Researcher: The target is an adenylyltransferase SoFic-like C-terminal domain-containing protein from Bacteroidota, with this sequence: MVYDRTKPHLTNQLITDILNQMDSTIEYAKTRIKWYTKEVNELLFSQPYIKPKLLGKTLQVTFRTTLTKYFSELTDAGILISEKEGKEVFYINEDLIRILES

The starting nanobody, numbered sequentially along its chain, is: QVQLQESGGGLVQAGGSLRLSCAASGRDFSTYSMGWFRQAPGKEREFVAAINGSGSSTNYADSVKGRFTISRDNAKNTVYLQMNSLKPEDTAVYYCAASFLFSGRGGADYWGQGTQVTVSS

Predicted structure:
Amino acid sequence: MVYDRTKPHLTNQLITDILNQMDSTIEYAKTRIKWYTKEVNELLFSQPYIKPKLLGKTLQVTFRTTLTKYFSELTDAGILISEKEGKEVFYINEDLIRILES
Amino acid sequence: QVQLQESGGGLVQAGGSLRLSCAASGRDFSTYSMGWFRQAPGKEREFVAAINGSGSSTNYADSVKGRFTISRDNAKNTVYLQMNSLKPEDTAVYYCAASFLFSGRGGADYWGQGTQVTVSS
Repeated sequence: MVYDRTKPHLTNQLITDILNQMDSTIEYAKTRIKWYTKEVNELLFSQPYIKPKLLGKTLQVTFRTTLTKYFSELTDAGILISEKEGKEVFYINEDLIRILES
Repeated sequence: QVQLQESGGGLVQAGGSLRLSCAASGRDFSTYSMGWFRQAPGKEREFVAAINGSGSSTNYADSVKGRFTISRDNAKNTVYLQMNSLKPEDTAVYYCAASFLFSGRGGADYWGQGTQVTVSS
């Protein structure tokens, strides 16, 4: 992949938009999801989609039923949406995707 | 807490233009995504347009693309909806909304009281 260096202002705006959305999302989530931490917020905004094992590593959770409950809380709050791809489920940070596609 | 007050509604003939404004009070206006929704009599409230906190990204309902433009002025804590080429079917109460989430999946967190737009043929 060739790095495109022609839009430094756009790159700065992209970073600013992501950081602003991270600030807004953690304010929203901390009052609605008791286990939601700054570390989780950073994970969800580091990449546009999250596989369950990655969140489990961050929260040090190994039980699938607990992890499923956590993702249900995230989707119920509107922070993530879920998609199936074959047998796997992955979770999408739609806010991040919209910022990256702008 | 965010309080939102719309203005600029009124009666206009088909083909005309109106500009709606929404003044926001409260902290951290630039961190909120802002949007416009509308509700015609007997219909559900529907999405019109949204803009992210910095104003760099916008989204429009298909029915208004090319005719309506959302914008914001973060120095004035104000969001605007420029409505051109108005049609009678644009007649509705227009609501300003503020959201923590840009996608709107969590719904709007704050609503204005609405401003009436009436487009006569």

Modeller: All structures and binding effects here are predictions, and none has been measured.

Researcher: What happens with L101Q and D109Y, both in the binder's CDR3?

Modeller: The pair is predicted to be strongly deleterious. Originally, L101 rests against target Y28 and G78, and D109 forms a salt bridge with target R32. The variant cannot be placed reliably. Losing either the hydrophobic side chain or the charge could matter.

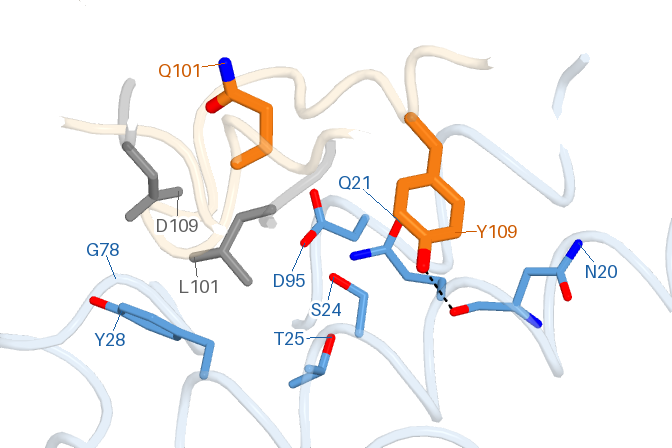
L101Q and D109Y near target Y28 and G78, with old side chains gray, new ones orange and target residues blue. Only one of the repeated predictions is pictured each time, with dashes for its possible hydrogen bonds; only those that persist from model to model count as bonds in the text.

Researcher: And F100Y with R105K, in the same loop?

Modeller: The predicted effect is neutral, so the starting design remains the parent sequence. Y100 still touches target S24 and Y28, but loses the E27 contact and the backbone hydrogen bond to S24. K105 stays against target G78 and I81 without arginine's salt bridge to E94.

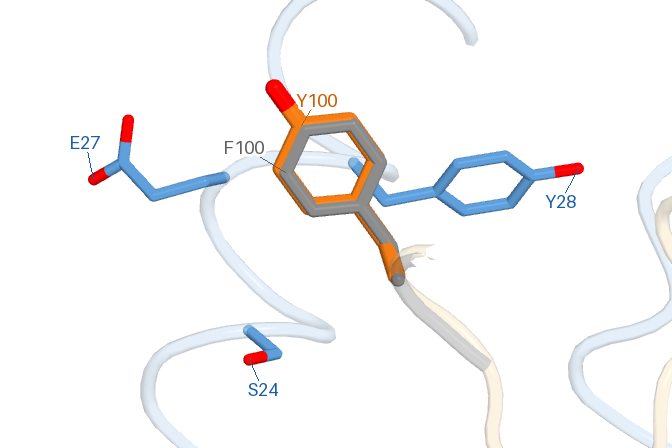
F100Y beside target S24, E27 and Y28.

Researcher: Suppose F100Y comes with S54T in CDR2.

Modeller: The modelled interface improves greatly, and both replacements carry forward. T54 keeps serine's hydrogen bond to target D17, loses the one to Q13 and meets N20, perhaps through its added methyl group. The backbone of binder S30 also bonds to N20. Y100 reproduces phenylalanine's contacts, which points toward T54, though neither replacement is isolated.

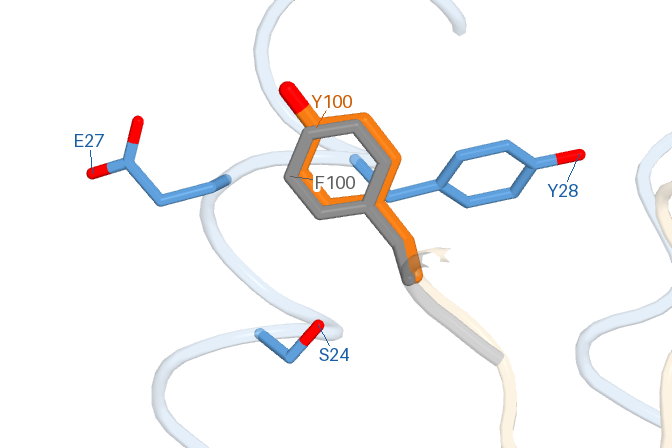
F100Y with target S24, E27 and Y28.

Researcher: How do S56E in CDR2 and L101S fare?

Modeller: This variant is far inferior by the score, and its position on the target is uncertain. S56 hydrogen-bonds to target D17, which could repel a glutamate. Serine at 101 also removes most of leucine's hydrophobic surface, so either may be responsible.

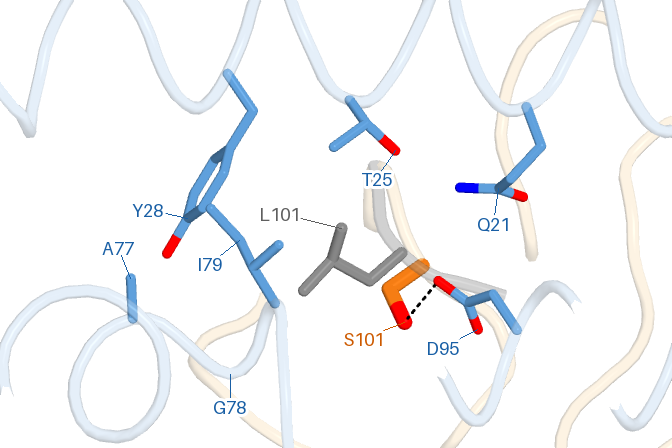
L101S near target T25, Y28, G78 and I79.

Researcher: What about S56R with its neighbour S57V?

Modeller: This is expected to be a stronger binder, and it becomes the parent sequence. R56 makes a salt bridge with target D17 where serine had a hydrogen bond, and reaches far enough to bond with target S102 and the backbone of I99. V57 sits against that S102, which serine only grazed. Complementary charge and closer packing may both contribute.

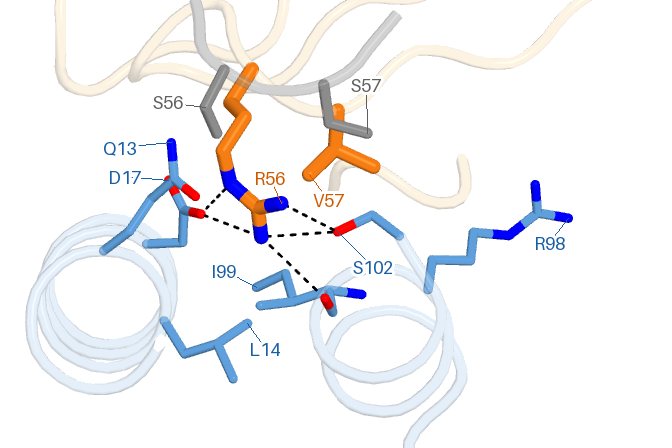
S56R and S57V among target Q13, D17, I99 and S102.

Researcher: What does S33D do in CDR1?

Modeller: The design is much less likely to bind, by the model. S33 only brushes target Q21, yet aspartate leaves no dependable binding arrangement. There may be little room here, or too little water to accommodate a charge.

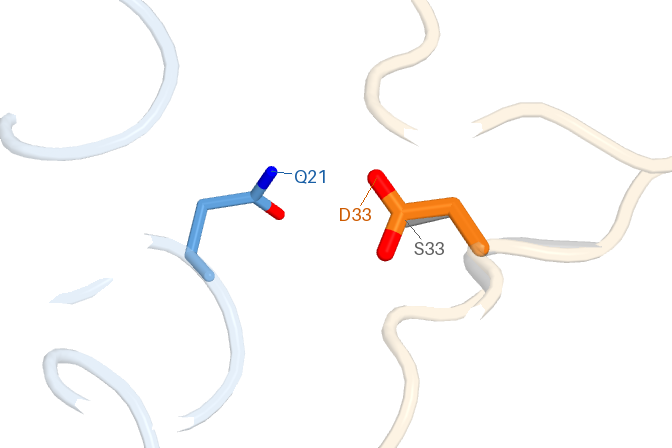
S33D near target Q21, with the variant laid onto the earlier design's pose.

Researcher: And Y100H?

Modeller: It is predicted to be neutral, and tyrosine stays. Histidine keeps the backbone hydrogen bonds to target Q21 and S24 and lies against S24 and Y28, losing only E27. A smaller aromatic ring apparently suffices on this helix.

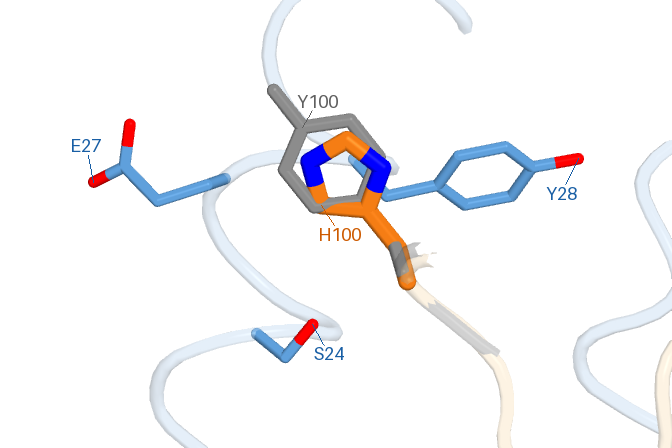
Y100H beside target S24, E27 and Y28.

Researcher: How does F102S in the binder's CDR3 compare?

Modeller: It is about equal by the score, so F102 remains. Serine gives up the ring's contact with target R98 but adds a hydrogen bond to Q21, which may compensate. The backbone bond to target D95 survives.

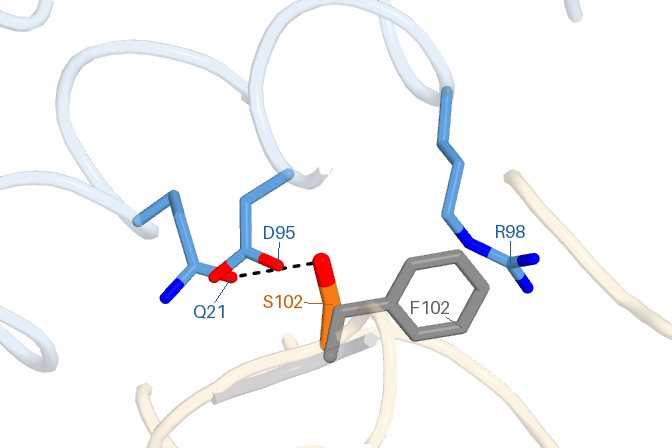
F102S with target Q21, D95 and R98.

Researcher: What follows from Y32F in CDR1 and S103N in CDR3?

Modeller: The modelled interface improves, and both enter the parent sequence. N103 retains serine's hydrogen bonds to target D95, fits against that residue and adds a bond to the backbone of G78. Its longer amide seems suited to linking those sites. Neither ring at 32 touches the target consistently, but an indirect contribution remains possible.

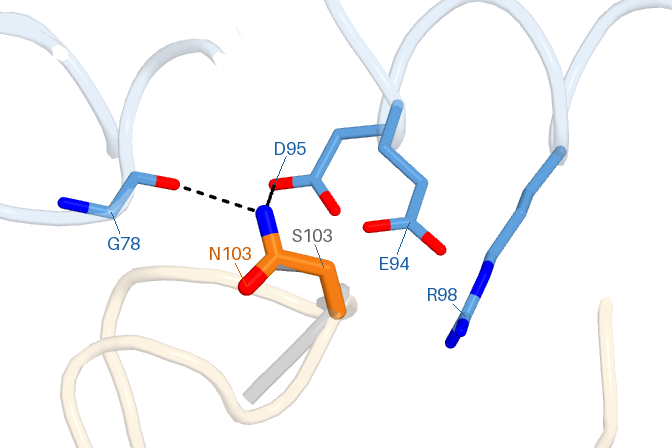
S103N among target G78, E94, D95 and R98.

Researcher: Next are S30N in CDR1 and N52R in CDR2.

Modeller: A much weaker binder is expected. N30 preserves the backbone bond to target N20. N52 lightly touched target D17, whereas R52 hydrogen-bonds to Q21. Nearby contacts rearrange, with binder T54 losing N20 and binder L101 losing I79. The long arginine may disturb the fit, though it is not tested alone.

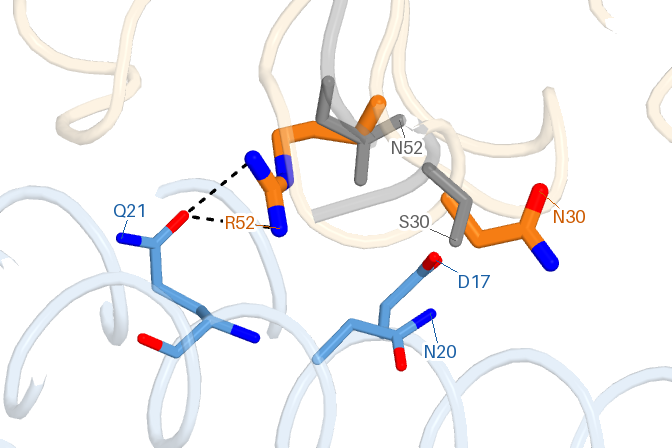
N52R and S30N near target D17, N20 and Q21.

Researcher: What about Y100I with F102Y?

Modeller: The modelled interface deteriorates sharply. I100 loses the ring's packing against target S24, E27 and Y28, along with the backbone bond to S24. Y102 adds contacts with target Q21 and I99, while CDR1 contacts shift and binder T54 loses some packing. Branched isoleucine may be a poor substitute for a flat ring, although Y102 could share the blame.

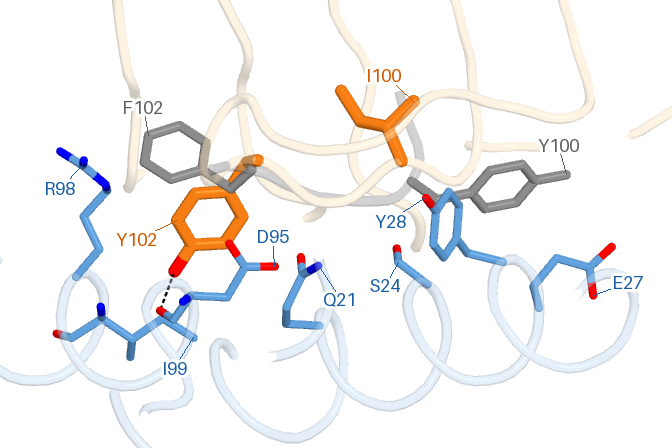
F102Y and Y100I with target Q21, S24, Y28, D95 and R98.

Researcher: And G104M in CDR3?

Modeller: It is predicted to be beneficial and carries forward. Neither glycine nor methionine makes a lasting target contact. Elsewhere, binder V57 gains target R98 and I99, and binder F102 settles against D95, while T54, R56 and N103 each shed a contact. Methionine might restrict the loop's shape, but the contacts do not clearly explain the gain.

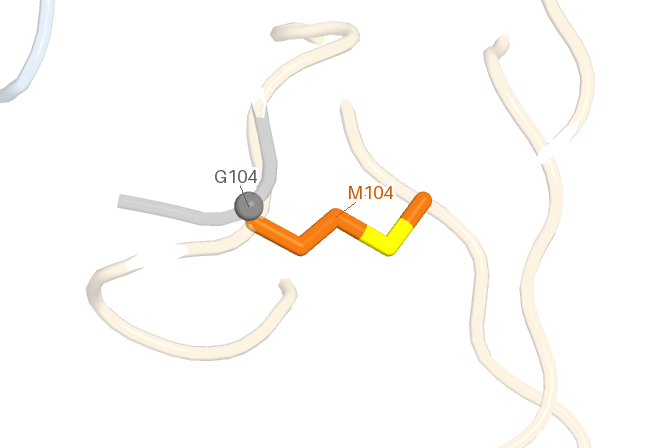
G104M, with no target residue close enough to be drawn.

Researcher: How do S33F and L101R fare together?

Modeller: They are far inferior by the score. F33 presses against target Q21. R101 keeps target Y28 and G78 and bonds to the G78 backbone, but loses leucine's contacts with T25 and I79. Binder N52 and V57 also lose contacts. Crowding at 33 and a charge in leucine's partly hydrophobic site are both plausible causes.

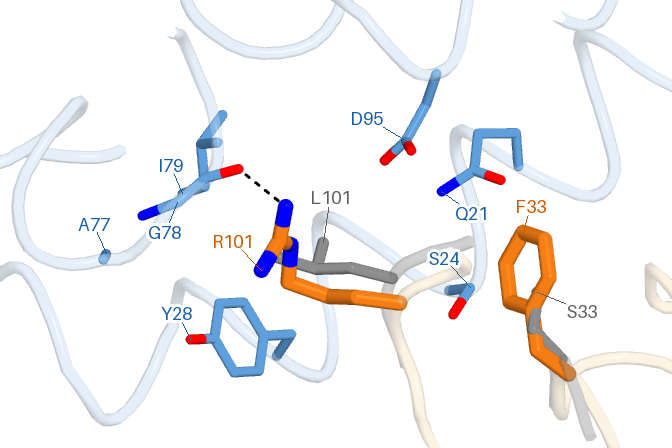
L101R and S33F near target Q21, Y28, G78 and I79.

Researcher: What does D109E change?

Modeller: The predicted effect is neutral, and D109 stays. The longer glutamate touches target Y28 and no longer pairs with R32. That salt bridge therefore seems dispensable, at least with this exchange.

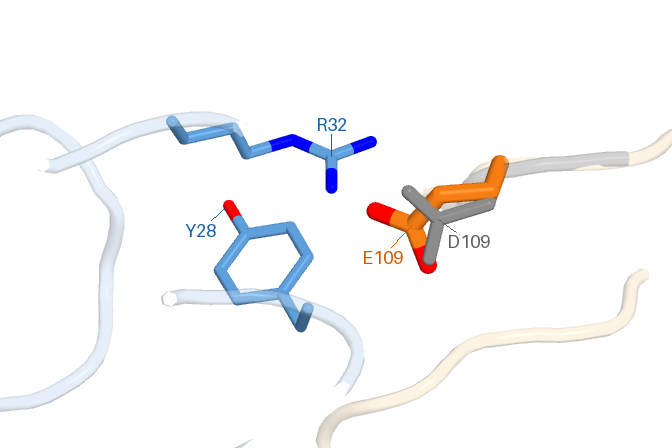
D109E beside target Y28 and R32.

Researcher: And S33Y?

Modeller: Binding becomes much less likely, by the model. Tyrosine touches and hydrogen-bonds to target Q21, but binder S30 loses its bond to N20, and binder T54 loses packing against D17 and N20. Despite new contacts elsewhere, this suggests that a side chain larger than serine displaces the loops, which also fits the aspartate and phenylalanine results.

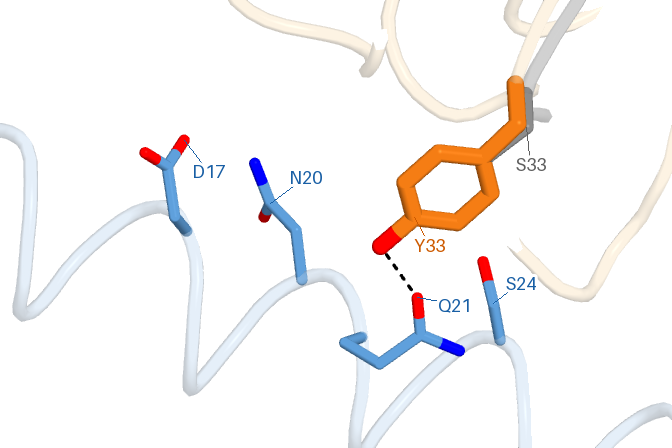
S33Y with target D17, N20, Q21 and S24.

Researcher: What happens with L101Y and F102W?

Modeller: These replacements are predicted to be severely deleterious, leaving no trustworthy placement. L101 nestles among target T25, Y28, G78 and I79, while F102 lies against D95 and R98. Enlarging both may overfill this space, but their effects cannot be separated.

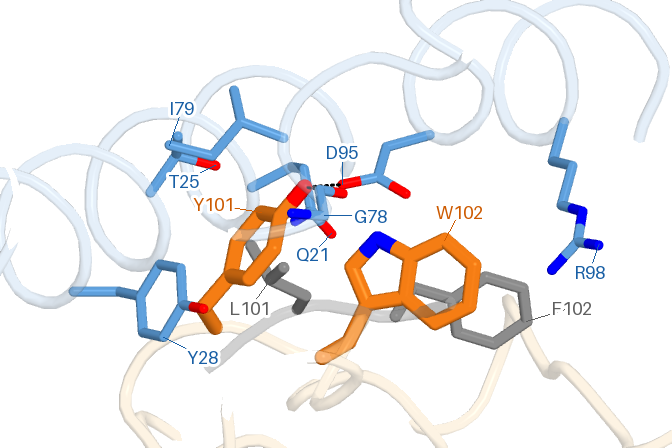
L101Y and F102W near target T25, Y28, I79, D95 and R98.

Researcher: And T54Y?

Modeller: The design is about as likely to bind, by the model, and T54 stays. Tyrosine gives up the hydrogen bond to target D17 and lies against T16 and N20, while binder L101 loses I79. The ring's packing may offset those losses.

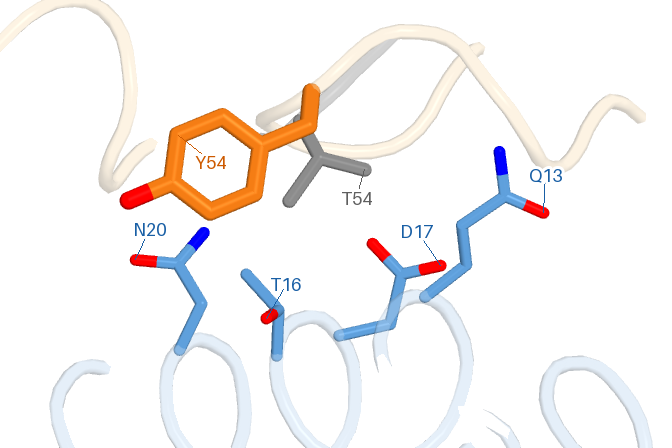
T54Y beside target Q13, T16, D17 and N20.

Researcher: Which design comes out best overall?

Modeller: It carries Y32F, S54T, S56R, S57V, F100Y, S103N and G104M, and is expected to be a much stronger binder than the start, with a confidently modelled interface: QVQLQESGGGLVQAGGSLRLSCAASGRDFSTFSMGWFRQAPGKEREFVAAINGTGRVTNYADSVKGRFTISRDNAKNTVYLQMNSLKPEDTAVYYCAASYLFNMRGGADYWGQGTQVTVSS

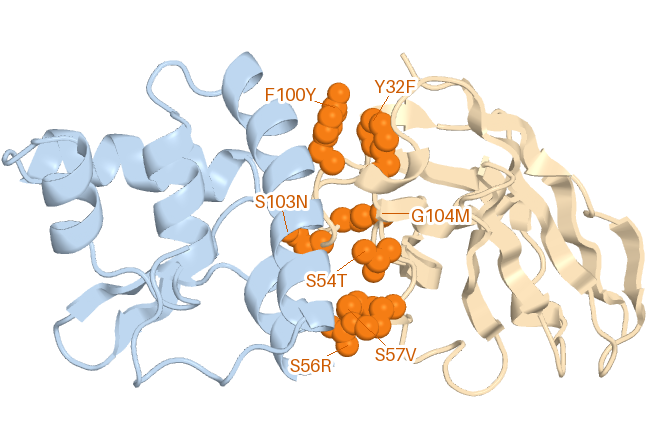
The final complex, with the target pale blue, the binder pale orange and side chains that differ from the start as orange spheres.

Researcher: What does this target want from a binder?

Modeller: In CDR2, the predictions favor R56 paired with target D17, V57 against target R98, I99 and S102, and threonine or tyrosine at 54 beside target N20.

In CDR3, they favor an aromatic ring at 100 against target S24 and Y28, leucine at 101 among target T25, Y28, G78 and I79, and N103 linking target G78 and D95. The backbone at 102 bonds to D95, whether the side chain is phenylalanine or serine. Methionine at 104 helps without steady contact, while the salt bridges from binder R105 and D109 appear less critical.

They disfavor bulk or negative charge at binder position 33, where serine fares best. Replacing L101, or introducing R52, E56 or I100, also looks risky, though each of those changes is seen only alongside another.